The target is an acyl carrier protein from Bacteroidota, a member of the family that carries growing acyl chains during fatty acid synthesis.

Target sequence: MERDELLEMAREEIFDKMHEFNYINNIEVIDDVREDSNLSSDLAMDIFDLLEVLMGIEEKMDIRIPDDVFGDKSVDELTVGIFVDMLYDWFKSK

The binder is a 125-residue nanobody, numbered sequentially along its chain rather than by an antibody scheme.

Starting sequence: QVQLVETGGGLVQAGGSLRLSCAASGRTDDIRVMAWFRQAPGTEREFVALIIIGNATEYADSVKGRFVISRDNDKNMAYLQMNSLKSEDTAIYYCGAAQHVSSRRAGDTSAWDYWGQGTQVTVSS

Modelled complex:
Amino acid sequence: MERDELLEMAREEIFDKMHEFNYINNIEVIDDVREDSNLSSDLAMDIFDLLEVLMGIEEKMDIRIPDDVFGDKSVDELTVGIFVDMLYDWFKSK
Amino acid sequence: QVQLVETGGGLVQAGGSLRLSCAASGRTDDIRVMAWFRQAPGTEREFVALIIIGNATEYADSVKGRFVISRDNDKNMAYLQMNSLKSEDTAIYYCGAAQHVSSRRAGDTSAWDYWGQGTQVTVSS
Repeated sequence: MERDELLEMAREEIFDKMHEFNYINNIEVIDDVREDSNLSSDLAMDIFDLLEVLMGIEEKMDIRIPDDVFGDKSVDELTVGIFVDMLYDWFKSK
Repeated sequence: QVQLVETGGGLVQAGGSLRLSCAASGRTDDIRVMAWFRQAPGTEREFVALIIIGNATEYADSVKGRFVISRDNDKNMAYLQMNSLKSEDTAIYYCGAAQHVSSRRAGDTSAWDYWGQGTQVTVSS
């Protein structure tokens, strides 16, 4: 799996979650989910939303991602890019 | 099949402390969220605290600053440190577990997959 493939999968899972959340914010295009988007302050995600995105990726790849993959980082310390980098680093280490 | 077993309940004076433990056993590899609920006589079981694997926590407003949830992932244990106990904290405390619970449903008992049998906490004045 290449980083770009993981990035697009993550963007799709996050976009699908935002689609359920609130149409008033007019988030209708996946391009609104950028690598520099902060999961908390830009995308209004909490830890439950993060776990849902992780579970979506697990389902698509038929894998189990370790619960400690993000170490001590909170959701407000993760951008889409950091999220993908940390997952990608874990995939490479398998 | 996941089994949850609570320990650590008992009688304590108001202002005192207790520490509850919840041990998970069986097919625990898909459990990602553990929680404590409580139920006083004549009431519905109410949310107290949860911990997500990855150390994120949430608390009911009535216990914030007094109770601390923690866990040991290697042992599939969750703990509830209860400080500054009040008579209104008297209840049966239940451990719950789930693969996933949305934030909107965390207080909904039907959203949790597994429950323990409970442990009695009694706070005397």

The site on the target is a helical surface of I47, F48, L51, E52, L54, M55 and E58, bordered by loop residues D46, R64, I65, D67, D68, G71 and D72. Every structure here is a computed model, and every effect on binding is predicted from those models. Each variant is built on the best design so far, the incumbent, and compared with it. All changes are to the binder.

Would V101Y/S102E, in CDR3, make the starting design better or worse at binding?

Result: Worse, by prediction. Both original residues only graze the target's F48, and the variant finds no reliable pose. The added bulk or the negative charge beside an acidic target could be responsible.

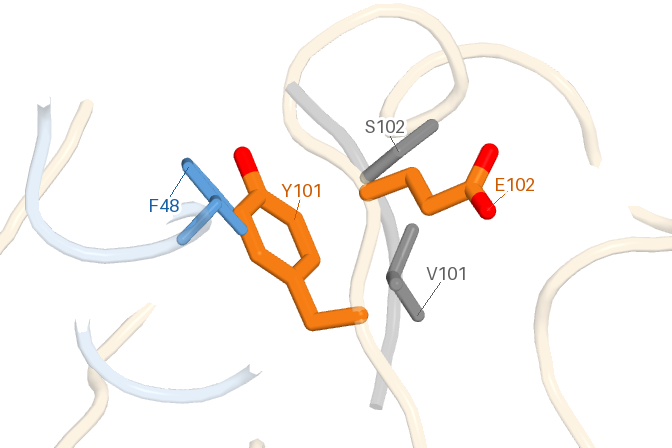
V101Y/S102E laid onto the earlier pose near the target's F48, with old side chains gray, new ones orange and target residues blue. Throughout, dashed lines are the polar contacts of just the one model drawn; the text follows the consensus of the predictions, so the two can differ.

True or false: S103R, in CDR3, weakens binding?

Result: False; predicted binding strengthens, and this variant becomes the incumbent. Serine rests against the target's F48. Arginine keeps that contact and forms a salt bridge with the target's D46, probably because its long side chain can lie along the ring and still deliver a positive charge.

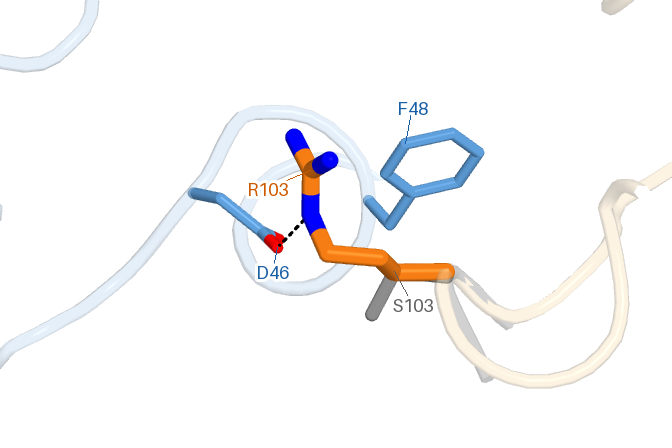
S103R with the target's D46 and F48.

Would you keep or drop I52Q, in CDR2?

Result: Drop it; predicted binding suffers badly. Isoleucine sits against the target's I47, F48 and L51, and with glutamine the model cannot settle on a pose. A polar amide is likely a poor partner for three hydrophobic side chains.

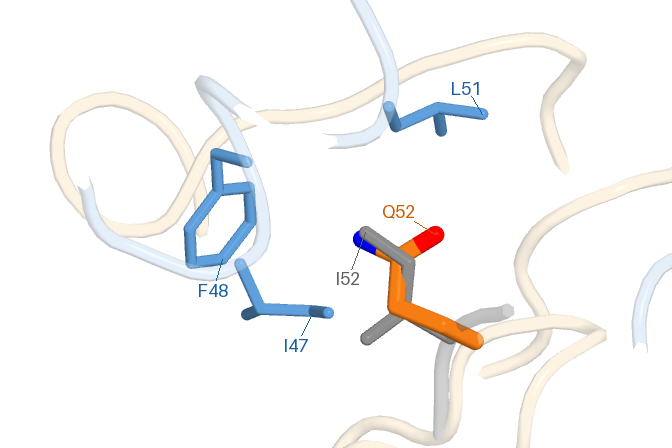
I52Q laid onto the earlier pose, with the target's I47, F48 and L51.

Which ranks higher, the CDR2 variant I53P/A56G or the incumbent?

Result: The incumbent is predicted to bind far more strongly. The binder's I53 contacts the target's I47, L51 and D67, while its A56 meets I47. No dependable pose remains. Proline constrains a backbone and glycine loosens it, so either could disturb the loop.

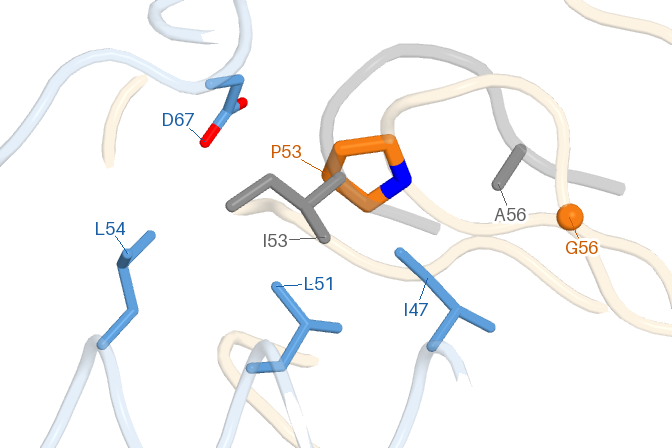
I53P/A56G with the target's I47, L51, L54 and D67.

How would you characterise the outcome of I53Y?

Result: Impaired binding is predicted. Tyrosine still reaches the target's I47 and D67 but trades L51 for L54. The binder's G54 also loses its backbone hydrogen bond to D67, and its R103 packs less against D46. The ring may be too large to fit without shifting its neighbours.

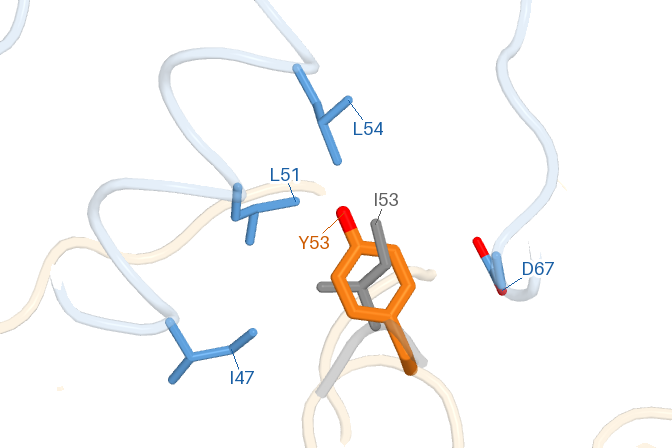
I53Y with the target's I47, L51, L54 and D67.

Does V101Y/R104G, in CDR3, gain or lose affinity?

Result: It loses a great deal of predicted affinity. In the incumbent, V101 leans on the target's F48 and R104 on its F21; the variant has no credible pose. Tyrosine at 101 has now appeared in two weaker variants, though never alone.

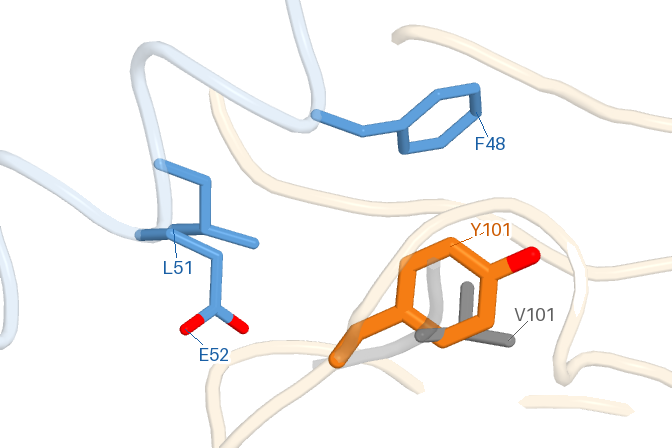
V101Y with the target's F48, L51 and E52.

Would R103Y make the binder better or worse?

Result: Much worse, in the model. Arginine contacts the target's F48 and pairs with D46, whereas tyrosine yields no convincing pose. A neutral ring cannot make the salt bridge, and its rigid shape may also fit badly.

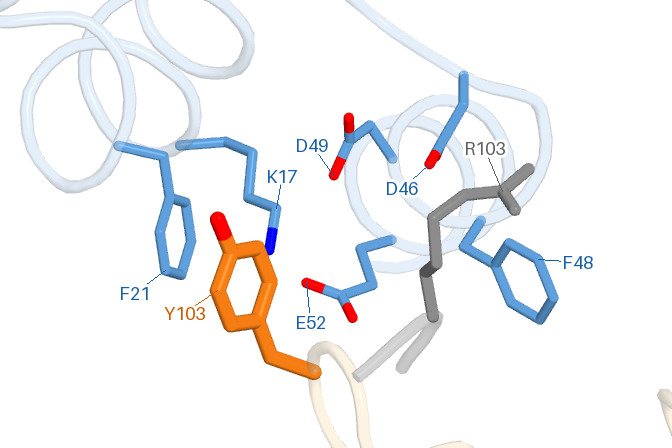
R103Y laid onto the earlier pose, with target residues including D46, F48 and D49.

True or false: V33T/G54S, spanning CDR1 and CDR2, weakens binding?

Result: True, by prediction. Threonine loses valine's faint contact with the target's L51. Serine merely brushes its I47, and the backbone hydrogen bond to D67 is gone. The binder's I53 also leaves I47 and L51, and its A106 leaves F48. This thinner hydrophobic packing may explain the decline, whichever change causes it.

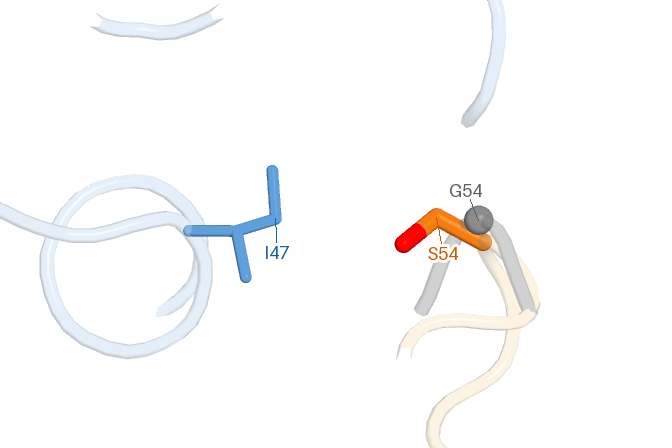
G54S near the target's I47, with the old binder laid onto the new pose.

Would you keep or drop L50M/S102R, spanning CDR2 and CDR3?

Result: Drop it; computed binding falls sharply. The binder's L50 lies against the target's F48, and its S102 skims F48 and E52. The variant has no reliable pose. An acidic target evidently does not guarantee a benefit from added arginine, although methionine could be at fault.

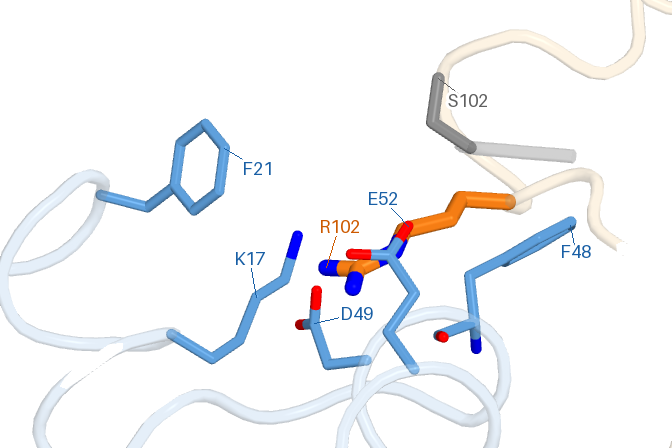
S102R laid onto the earlier pose, with target residues including F48, D49 and E52.

Which ranks higher, D29S/R103H or the incumbent?

Result: The incumbent, by a wide predicted margin. In CDR1, D29 makes a backbone hydrogen bond to the target's R64, while R103 engages D46 and F48. No trustworthy pose emerges. Histidine, shorter and mostly neutral, is probably a poor substitute for arginine, but D29S may contribute.

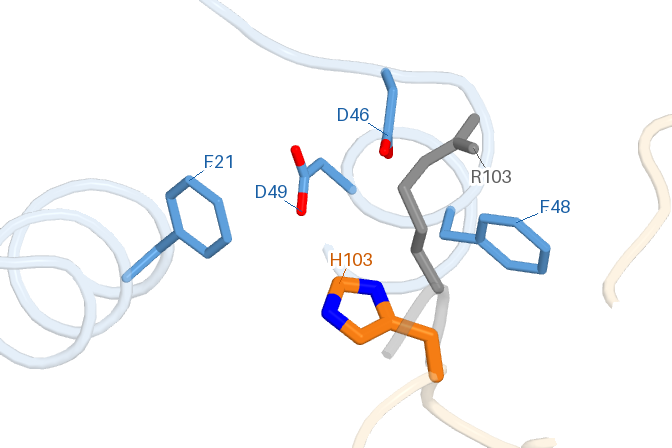
R103H with the target's F21, D46, F48 and D49.

How would you characterise E58W/R103Y?

Result: Severely impaired binding is predicted. The binder's own E58, in CDR2, touches the target's F48, as does R103, and the model cannot place the variant with confidence. R103Y alone already does comparable damage, so we learn little about tryptophan.

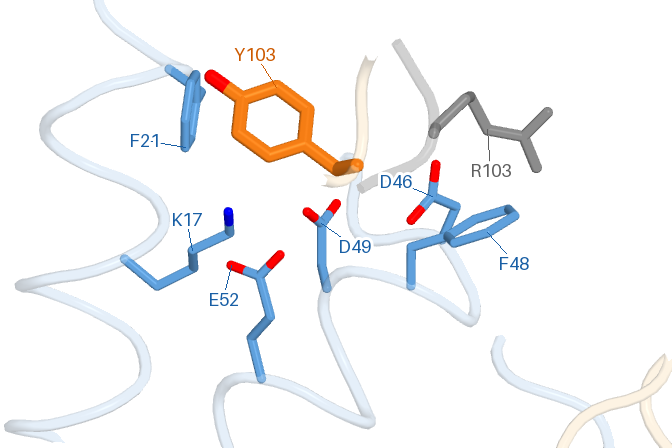
R103Y laid onto the earlier pose, with target residues including D46, F48 and E52.

Does V101H gain or lose affinity?

Result: It loses heavily, by prediction. Valine rests on the target's F48, and histidine leaves no settled pose. Together with the tyrosine variants, this suggests that position 101 suits a compact hydrophobic side chain better than a ring.

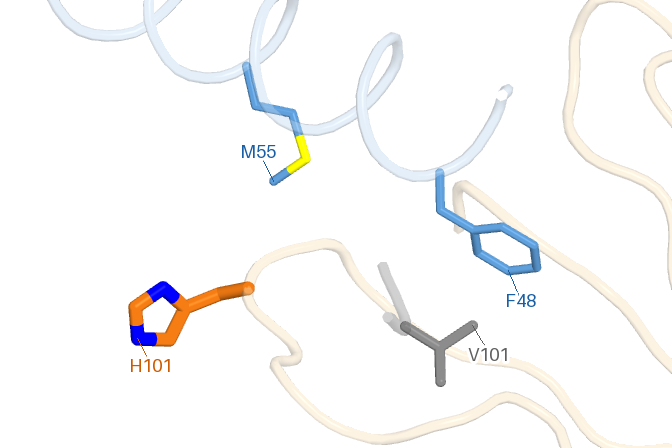
V101H laid onto the earlier pose, with the target's F48 and M55.

Would G54L, in CDR2, make the binder better or worse?

Result: Better, by prediction, and it becomes the incumbent. Glycine offers a backbone hydrogen bond to the target's D67. Leucine gives that up but packs against the target's I47, F70 and S74. The added packing seems to outweigh both the lost bond and a lost contact between the binder's A106 and the target's F48.

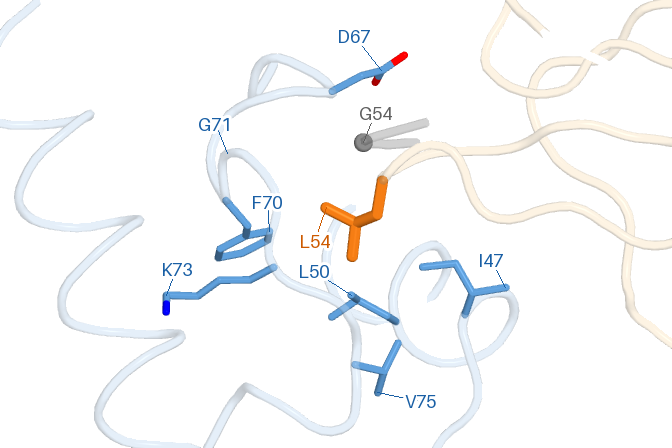
G54L with target residues including I47, D67 and F70.

True or false: I53L/L54A weakens binding?

Result: False; predicted binding improves, and both changes are carried forward. Leucine at 53 keeps the target's L51 and D67, exchanging its I47 and L50 for its L54. Alanine surrenders the previous leucine's packing but restores the backbone bond to D67 and touches D68. The binder's N55 gains a hydrogen bond to the backbone of the target's G71, and its A106 returns to F48. The loop may simply seat better, and neither change can claim the credit alone.

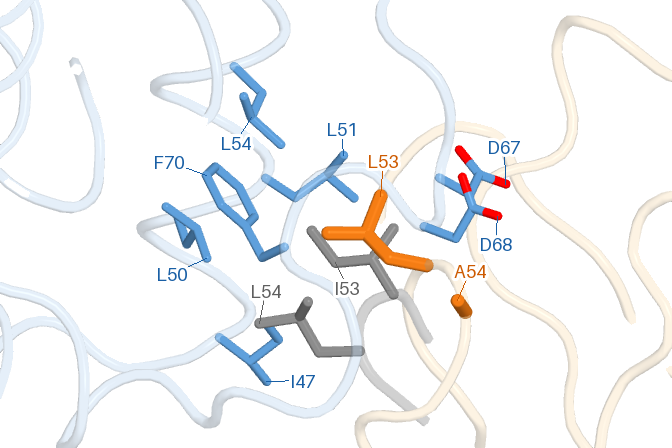
I53L/L54A with target residues including L51, L54, D67 and D68.

Would you keep or drop V33W, in CDR1?

Result: Drop it; modelled binding suffers greatly. Valine only just reaches the target's L51, and with tryptophan there is no dependable pose. A light contact need not mean spare room, and the large ring probably crowds the interface.

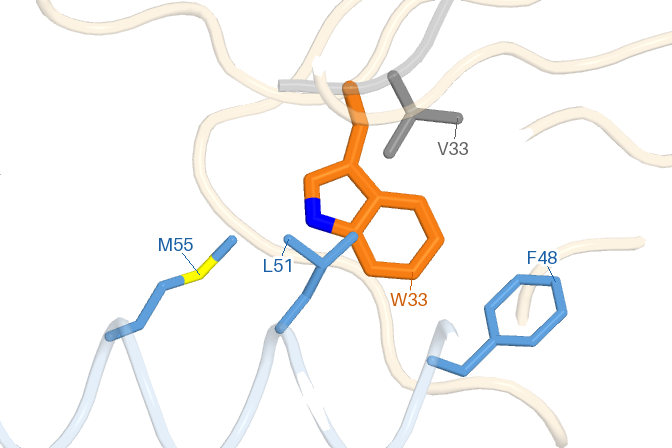
V33W with the target's F48, L51 and M55.

Which ranks higher, A56G or the incumbent?

Result: Neither; their predicted binding looks equivalent, so the incumbent stays. Without the methyl group, contact with the target's I47 fades, while the binder's N55 gains a hydrogen bond to the backbone of the target's D72. These may offset each other. This also points to proline as the likelier problem in I53P/A56G, although the loop has since changed.

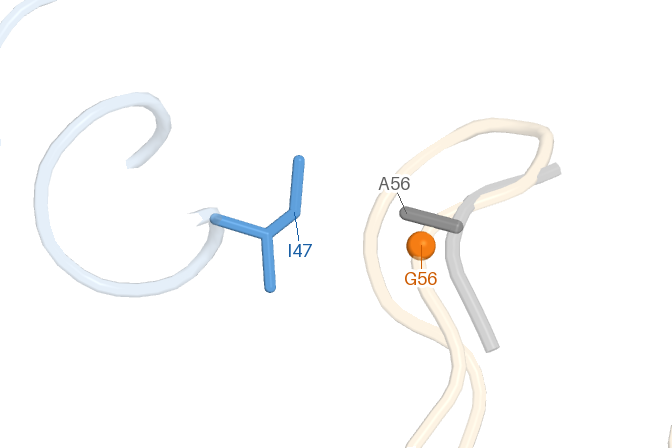
A56G with the target's I47.

How would you characterise L53K/R103F?

Result: Predicted binding is greatly impaired, with no credible pose. Lysine puts a charge where leucine meets the target's L51, L54 and D67, and phenylalanine removes the means of pairing with its D46. Either could be enough.

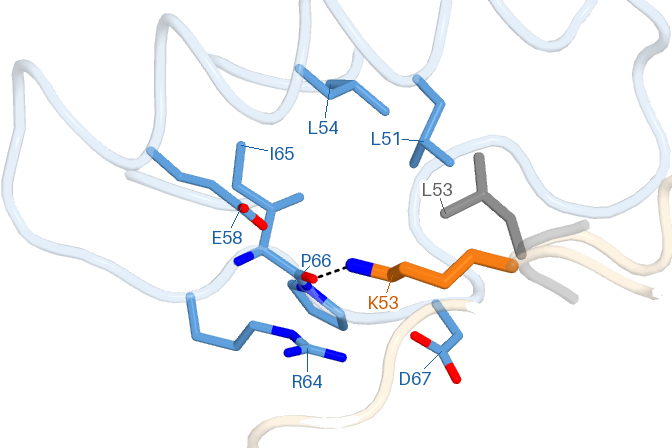
L53K with target residues including L51, L54, E58 and D67.

Does M34T/A106V, spanning CDR1 and CDR3, gain or lose affinity?

Result: It gains predicted affinity and becomes the incumbent. Position 34 has no steady target contact before or after. Valine at 106 meets the target's F48 as alanine does, and the binder's L53 gains contact with the target's I47. Fuller packing on F48 is plausible, but so is an indirect effect of threonine.

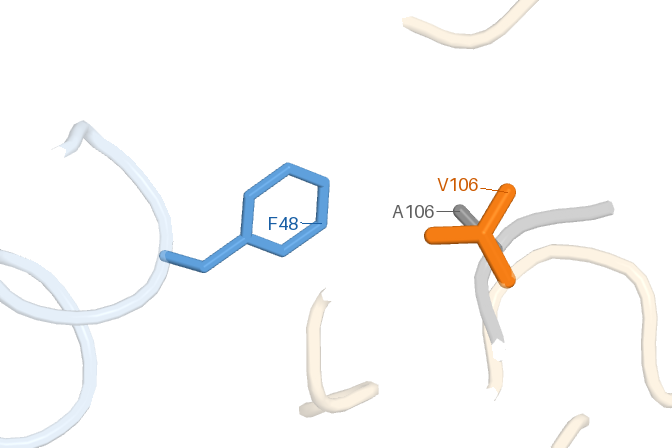
A106V with the target's F48.

Would I52S make the binder better or worse?

Result: Far worse, by prediction. Small, polar serine is unlikely to cover the target's I47, F48 and L51 as isoleucine does, and no reliable pose is found. As with glutamine, the likely cause is lost hydrophobic packing.

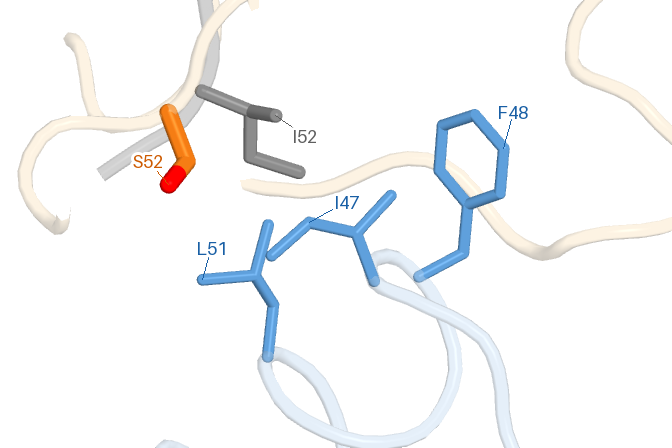
I52S laid out with the target's I47, F48 and L51.

The best design overall is the M34T/A106V variant, which differs from the start by M34T/I53L/G54A/S103R/A106V. It is predicted to bind far better than the starting design, with a confidently modelled interface.

Final sequence: QVQLVETGGGLVQAGGSLRLSCAASGRTDDIRVTAWFRQAPGTEREFVALIILANATEYADSVKGRFVISRDNDKNMAYLQMNSLKSEDTAIYYCGAAQHVSRRRVGDTSAWDYWGQGTQVTVSS

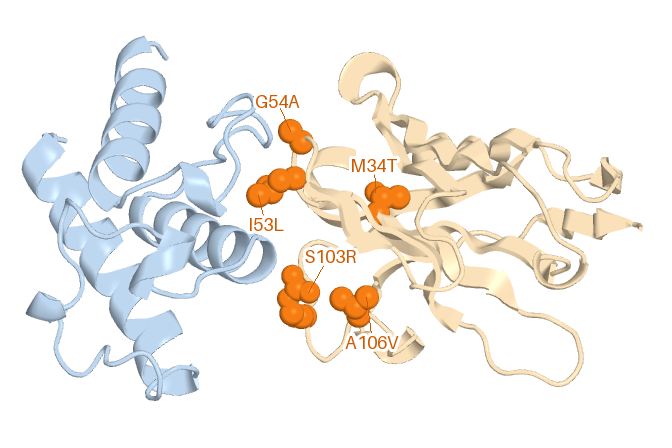
The final complex, with the target pale blue, the binder pale orange and side chains that differ from the start as orange spheres.

So what does this target want? The predictions favor aliphatic side chains over its I47, F48 and L51. On the binder, that means isoleucine at 52 and leucine or isoleucine at 53, with L50 and V106 against F48 and valine retained at 33 and 101. Binder position 54 accommodates leucine, or alanine alongside L53, and position 56 tolerates alanine or glycine.

Around that core, the predictions favor well-placed positive charge, most clearly the binder's R103 paired with the target's D46. In the final model, the binder's R32 also bridges to the target's E58 and D67, and framework R71 to D67. The binder's Q99 and H100 cover the target's M55, with H100 hydrogen bonding to E52. None of those four binder residues is varied here, so their importance is inferred from contacts alone.

The predictions argue against polar residues at binder position 52 and bulky rings at 33, 53, 101 and 103. Proline or lysine at 53 and charges at 102 are also suspect, though they appear only alongside other changes.